# Interface mutations in a minibinder against a UspA domain-containing protein

The target is a UspA domain-containing protein.

Target sequence: MTKTILIPVDISQIDAAKAALRFARQTLNLGEAHCVLLNVMPQIPAYITAELPGELVGQTRDDTANSLSSLAMGEGLRDFKTVVRDGHAGREILDVASKLKPDLILMSSHDPGLADYFLGSVAAYVVRHAHTSVLIVREPAK

Starting binder: QKFSFRFRLKNQSESAKEMLKQLAGIFNLENLMKSAPDFTIVIIQNYDKKKKKYLVLIFSKKKGLEIEVLDSEEDLDKYLDELEKAAKEQQ

Folding the sequences together gives this model.
């Protein structure tokens, strides 16, 4: 049976994103998992969006989806789908999870200056509200 | 004592076994355990959706496997705050 894994990825934190995908590749039963990579873009204020050509807004979302695909392929994931949302990361992650109903949410903590057990604010928010198992992976501080 | 703030061990065995079986369908468990030297892994599951009960598994190189059973959202919030406080004091 194929398992579905939701993987929120923060493209602005490329090393943490690569670490999470590397962890997934090393530990998942890849032939048995379908990965959904999610990026939540910062919400663009309406007064700015109203001044932009519609093609530019669509191109920005396409570029983000292509970046997720490139990251996934570069880390060796073969069965994946990309999803792009905009808004508050924690709320959008939970909204996607409520509809997708994944078997697991896989997140990384990206705050390198803190101790081994620290969960980032987005991960803590997701953990408190998710109805799905949440796995948080943290690389040790250097 | 090593479990004074991390474990509530009395009911861990059956829920932890079920969580590990569920994870075996997703992860290669041998590789997950080998990844602990390179990562700290925190897994949290709401295992009784009606009562909001939580099982927490933490894998780390320093302490190995730690298990906590939490009986409410309030207990989870307190546990997460304690983890964050301990992390800051480790600084």
């Amino acid at each position: 049976m194929t398992k579905t894994i939701l993987i929120p990825v923060d493209i602005s934190q490329i090393d943490a994103a690569k670490a999470a995908l590397r962890f997934a590749r090393q530990t998942l039963n890849l032939g048995e998992a379908h990965c959904v990579l999610l990026n939540v873009m910062p919400q663009i204020p309406a007064y700015i969006t109203a001044e932009l050509p519609g093609e530019l807004v669509g191109q920005t979302r396409d570029d983000t989806a292509n970046s997720l695909s490139s990251l996934a392929m570069g880390e060796g994931l073969r069965d994946f789908k990309t999803v792009v949302r905009d808004g508050h990361a924690g709320r959008e992650i939970l909204d996607v999870a409520s509809k997708l109903k994944p078997d697991l949410i896989l997140m990384s903590s990206h705050d390198p200056g803190l101790a081994d057990y620290f969960l980032g604010s987005v991960a803590a928010y997701v953990v408190r509200h998710a109805h799905t198992s949440v796995l948080i992976v943290r690389e040790p501080a250097k | 004592q090593k479990f004074s703030f991390r474990f509530r061990l009395k009911n861990q065995s059956e829920s932890a076994k079920e969580m590990l079986k569920q994870l075996a369908g997703i992860f290669n468990l041998e590789n997950l355990m080998k990844s602990a030297p390179d990562f700290t892994i925190v897994i949290i599951q709401n295992y009784d959706k009606k009562k909001k009960k939580y099982l927490v598994l933490i894998f780390s190189k320093k302490k190995g496997l730690e298990i906590e059973v939490l009986d409410s959202e309030e207990d989870l919030d307190k546990y997460l705050d304690e983890l964050e406080k301990a992390a800051k004091e480790q600084q």

All structures and binding effects described here are computed predictions, and none has been measured.

## The first strand and its surroundings

The first candidate mutates the binder with T40V, I43V, S60T and D75E. Thr40 shares a backbone hydrogen bond with target Arg138, Ile43 rests against target Leu135, and the other two lack stable contacts. The predicted effect is neutral, so the starting design stays. In a shifted pose, Val40 meets target Phe23 and Val43 pairs with the backbone of target Val134, suggesting that the strand can slide without benefit.

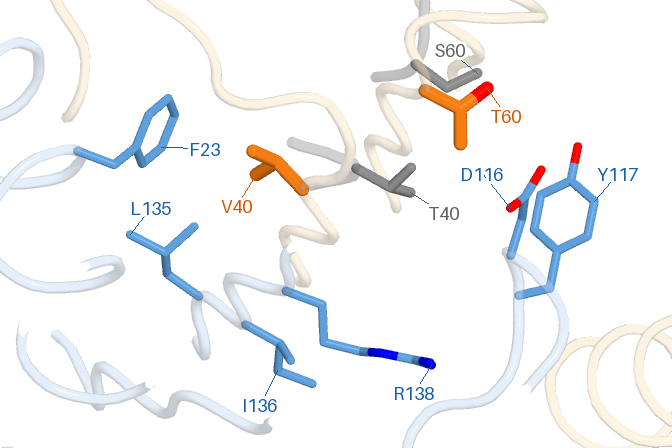
T40V and S60T near target Phe23, Tyr117 and Arg138, with old side chains gray, new ones orange and target residues blue. Dashes in these pictures mark polar contacts in a single prediction; only those that persist from model to model count as bonds in the text.

D38Y and F39L replace an aspartate that grazes the target and a phenylalanine lying against target Ala19, Phe23, Val137 and Glu139. Predicted binding is essentially unchanged. Tyr38 contacts target Glu139, and Leu39 takes over the backbone bond to target Arg138, apparently an even trade.

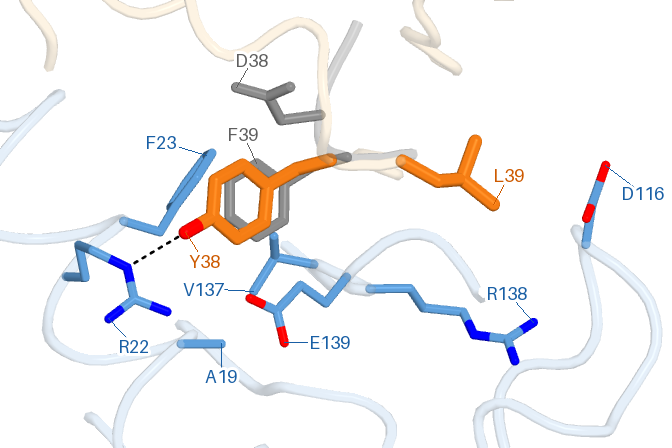
F39L and D38Y beside target Phe23, Arg138 and Glu139.

The next candidate combines I43E, K49I, E66I and Q90T. Binder Ile43, Lys49 and Gln90 touch target Leu135, His131 and Ala115 respectively, while Glu66 has no regular partner. Again the predicted effect is neutral. Glu43 hydrogen-bonds to target Ser133 and Ile66 reaches target Tyr117, perhaps offsetting contacts that fade at the other two positions.

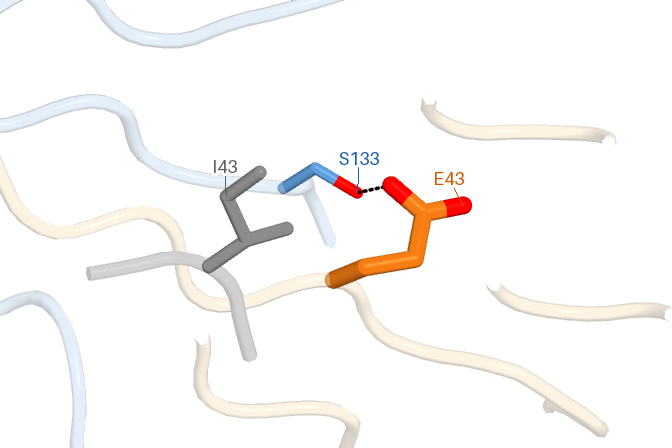
I43E beside target Ser133, with the old binder superposed on the new pose.

I41L alters a residue packed against target Phe23 and Leu135, and E66H one without lasting contacts. The pair makes no appreciable predicted difference. Leu41 keeps only target Leu135, but binder Ala36 now meets target Phe23, which may compensate.

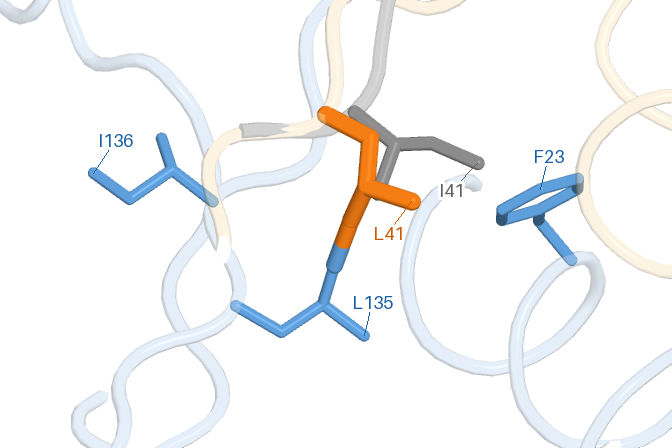
I41L with target Phe23, Leu135 and Ile136.

In I43L with A87Q, the isoleucine starts against target Leu135 and the alanine against target Ala115 and Phe118. This candidate also has a neutral predicted effect. Gln87 keeps both partners, while Leu43 contacts target Val127 and bonds to target Val134. A neighbouring backbone bond disappears, plausibly cancelling the gain.

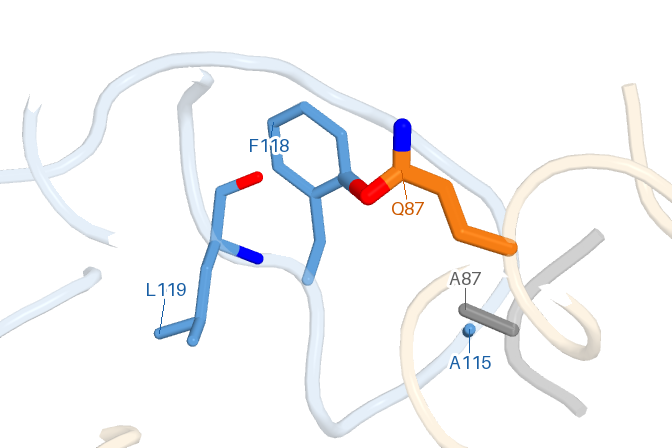
A87Q with target Ala115, Phe118 and Leu119.

K63I and E66V remove two charges from the third strand, where Lys63 brushes target Tyr117 and Glu66 holds no contact. The prediction hardly moves. Ile63 settles against that tyrosine, but this addition seems too small to matter.

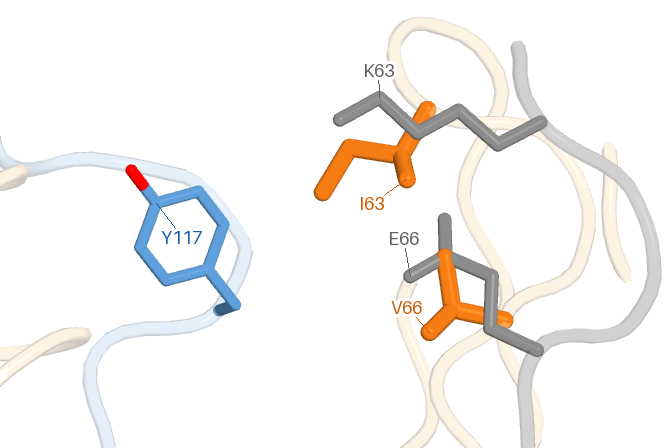
K63I and E66V near target Tyr117.

S35T changes a serine resting on target Phe23, and K63R the lysine near target Tyr117. Their predicted effect is neutral, and the starting design remains the best design so far. The pose shifts, and Arg63 forms a salt bridge with target Asp116 and a hydrogen bond to target Tyr117. Looser packing at Thr35 and elsewhere may offset these.

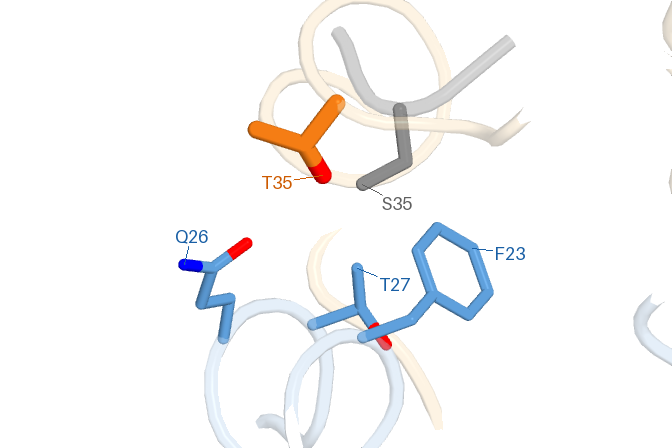
S35T beside target Phe23, Gln26 and Thr27.

Another candidate carries N31K, T40V, I41L and V42F. Binder Asn31, Thr40 and Val42 bond to the backbones of target Gln26, Arg138 and Ile136 respectively. Val42 also touches target Leu119, and Ile41 touches target Phe23 and Leu135. The predicted effect is strongly positive, and all four mutations are carried forward.

The strand changes register by one residue. Val40 now faces target Phe23, Leu41 contacts target Leu119 and bonds to target Ile136, and Phe42 lies against target Leu28, Val134 and Leu135. Lys31 makes only glancing contact. Because side chains alternate faces along a strand, this shift gives each a different environment, and the enlarged hydrophobic set probably fits it well. T40V and I41L each appear in earlier neutral candidates, which points to Phe42 or the combination, although no mutation is isolated.

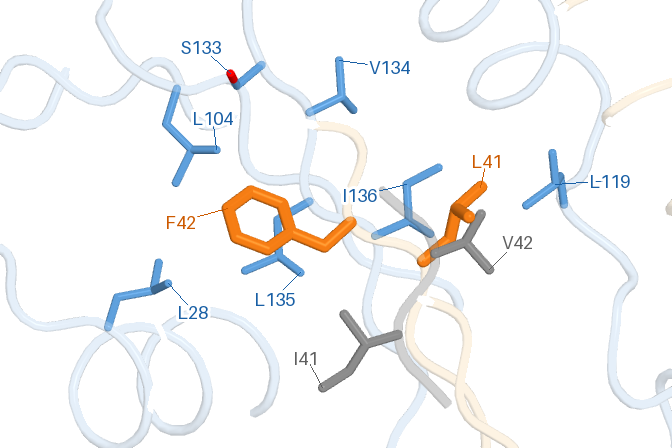
V42F and I41L among target Leu28, Leu119, Val134, Leu135 and Ile136.

## The start of the strand and the preceding loops

F39L is now paired with E73L. In this register Phe39 contacts target Asp116, Tyr117, Leu119 and Arg138, bonding to the arginine's backbone, while Glu73 skims target His131. The predicted effect is negative. Leu39 retains only packing against target Arg138, and Leu73 hardly engages. The ring probably matters more here than in the starting pose, where it has different partners.

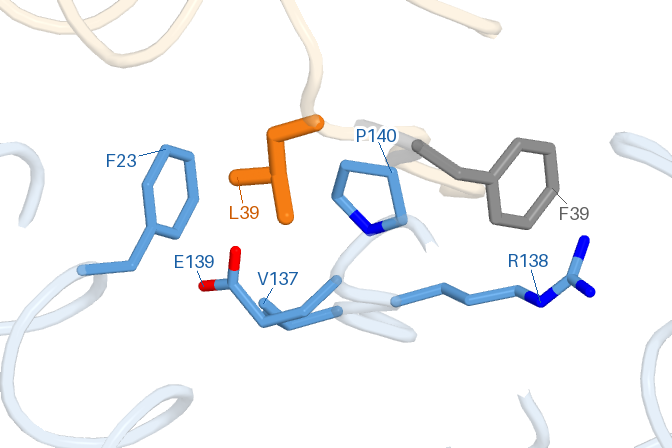
F39L near target Val137, Arg138 and Glu139, with the old binder overlaid on the new pose.

P37Y and A87L enlarge residues that touch target Phe23 and Tyr117 respectively. A strongly negative predicted effect follows. Tyr37 adds contacts with target Ala19, Glu139 and Pro140, and Leu87 meets target Phe118, but the pose moves and packing against target Thr27 is lost. Proline's rigidity may help position the strand, although the extra bulk at binder position 87 could also be responsible.

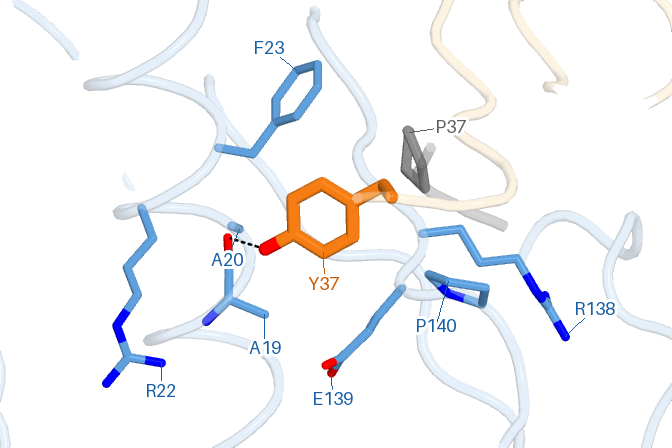
P37Y with target Ala19, Phe23, Glu139 and Pro140.

F27M replaces a ring lying against target Phe23, Thr27 and Leu28, and L76F a leucine just reaching target Val127. The predicted effect is positive, making this the best design so far. Met27 keeps only target Leu28, Phe76 remains peripheral, and binder Asp77 gains a hydrogen bond to target Arg128. Flexible methionine may let the binder settle more comfortably, but the contacts offer no clear explanation.

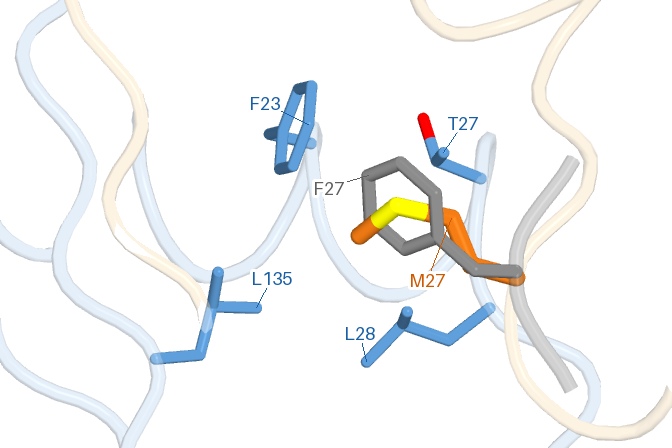
F27M beside target Phe23, Thr27 and Leu28.

## The paired strand and its flanking helices

I26L, M27L, F39Y and L41Q come together. Binder Ile26 bonds to target Asn29, Met27 touches target Leu28, Phe39 sits between target Tyr117, Leu119 and Arg138, and Leu41 contacts target Leu119, Val127 and Ile136. For this set, the predicted effect is strongly negative. Both new leucines preserve the earlier contacts, but Tyr39 loses target Leu119 and its backbone bond, while Gln41 keeps only its backbone bond. A polar amide is probably ill suited to that hydrophobic patch.

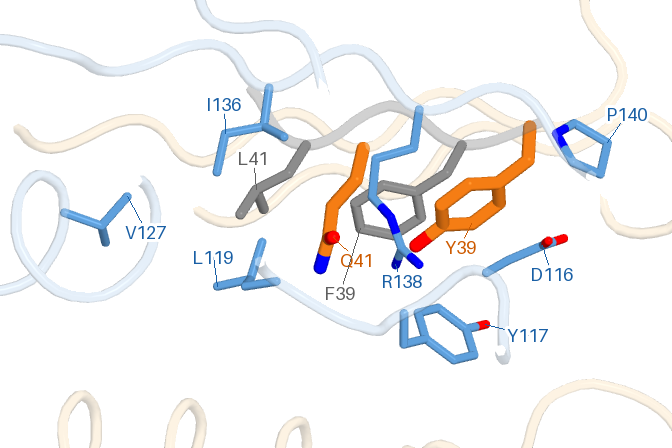
L41Q and F39Y among target Tyr117, Leu119, Val127, Ile136 and Arg138.

F39I changes the same phenylalanine, while D81E lengthens an aspartate salt-bridged to target Arg128. The predicted effect is large and negative. Ile39 loses target Tyr117, Leu119 and the backbone bond to target Arg138, and Glu81 scarcely reaches its former partner. Both ring shape and side-chain length may matter, since preserving hydrophobicity and charge is not enough.

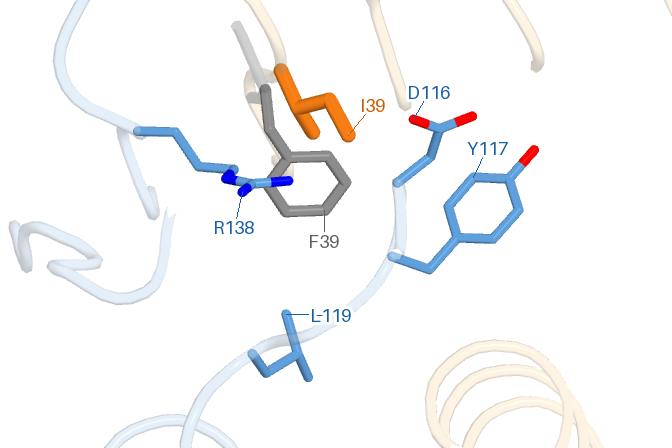
F39I with target Asp116, Tyr117, Leu119 and Arg138.

K31N restores the original residue where Lys31 grazes target Gln26. It accompanies Q45A, which removes an amide that bonds to the backbones of target Ala130 and Thr132 and lies against target His131. Together they have a strongly negative predicted effect. Asn31 regains its hydrogen bond, but Ala45 is left with little contact, so the likelier cause is a lost polar anchor at the strand's far end.

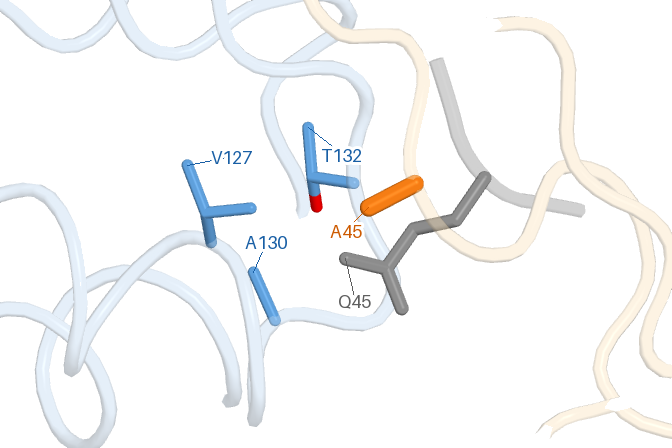
Q45A near target Ala130 and Thr132, with the old binder superposed on the new pose.

On the third helix, D81M and L83N replace the aspartate paired with target Arg128 and a leucine brushing target Tyr117. Here too the predicted effect is strongly negative. Asn83 moves against the tyrosine, whereas Met81 finds no partner. Loss of the salt bridge, also seen with D81E, is a plausible cause, although neither mutation is tested alone.

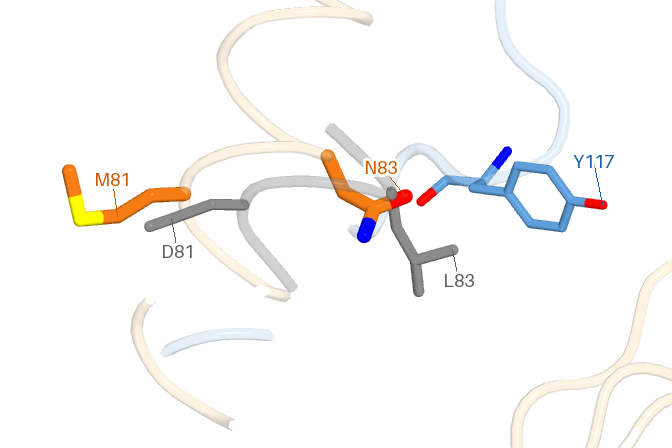
L83N and D81M with target Tyr117, the old binder overlaid on the new pose.

I26K and V40A alter the residue bonded to target Asn29 and the valine against target Phe23. The candidate's predicted effect is markedly negative. Lys26 loses that backbone bond, Ala40 still reaches the target ring, and binder Asp77 parts from target Arg128. The added charge or the reduced hydrophobic bulk may unsettle the wider interface.

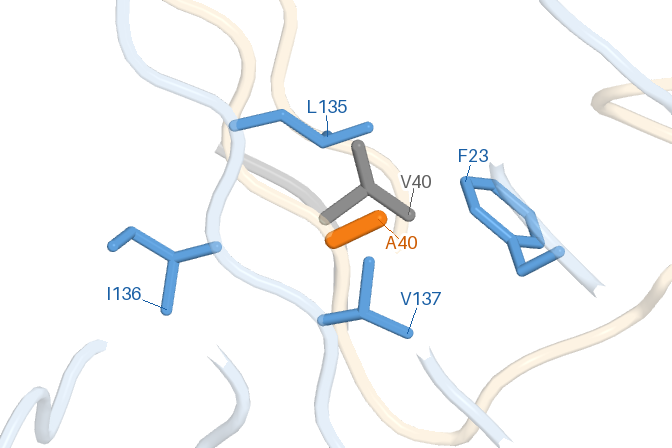
V40A beside target Phe23, Leu135 and Val137.

A24Y changes a first-helix residue with no persistent target contact, and I43V shortens one that touches target Val127 and bonds to target Val134. The predicted effect is positive, and both mutations are kept. Tyr24 remains unengaged, while Val43 retains the backbone bond but gives up the packing. These contacts do not explain the gain.

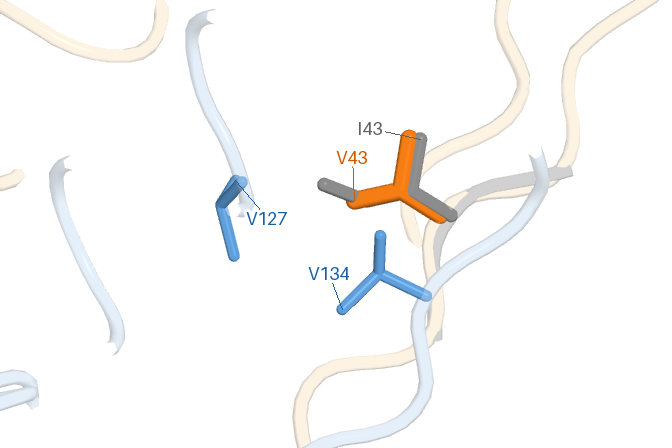
I43V with target Val127 and Val134.

L41A and F42S shrink the strand's centre, where Leu41 contacts target Leu119, Val127 and Ile136, and Phe42 covers target Val134 and Leu135. The result is a strongly negative predicted effect. Ala41 and Ser42 only skim the surface, and binder Asp38 loses its hold on target Arg138 and Glu139. Central hydrophobic packing probably steadies the whole strand.

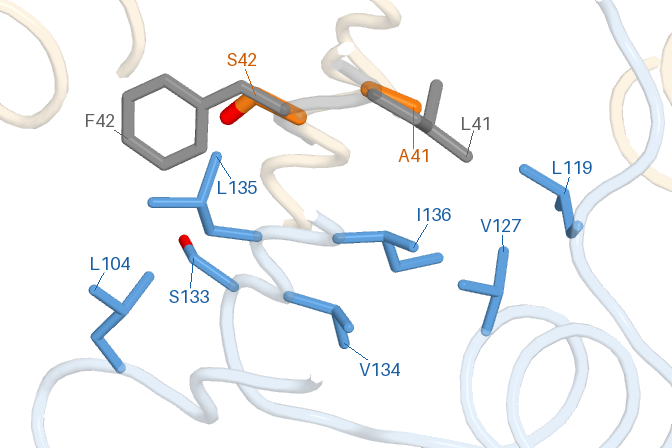
L41A and F42S among target Leu119, Val127, Val134, Leu135 and Ile136.

## The interface as a whole

The best design overall carries A24Y, F27M, N31K, T40V, I41L, V42F, I43V and L76F. Their combined predicted effect relative to the start is strongly positive, and the interface is modelled with confidence.

Final binder: QKFSFRFRLKNQSESAKEMLKQLYGIMNLEKLMKSAPDFVLFVIQNYDKKKKKYLVLIFSKKKGLEIEVLDSEEDFDKYLDELEKAAKEQQ

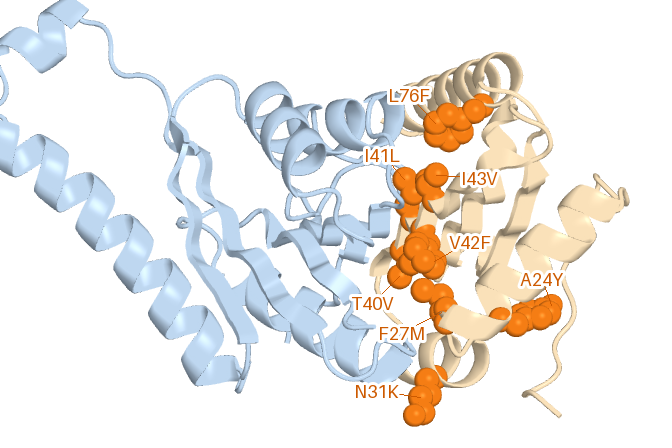
The final complex, with the target pale blue, the binder pale orange and side chains that differ from the start as orange spheres.

The predictions favor a binder strand that pairs with target Val134, Ile136 and Arg138 and carries hydrophobic side chains on both faces. On one face, binder Phe39 and Leu41 cover the patch around target Leu119. On the other, Val40 meets target Phe23 and Phe42 meets target Leu135. Valine suffices at binder position 43. Around this core they favor Gln45 bonded to the target backbone, Asp81 paired with target Arg128, and retention of binder Ile26, Met27 and Pro37.

Because every candidate combines mutations, these preferences remain inferences. In the final register, the predictions argue against replacing binder Phe39 with leucine, isoleucine or tyrosine, placing small or polar residues at positions 41 and 42, removing the amide at 45, and lengthening or neutralizing the acid at 81.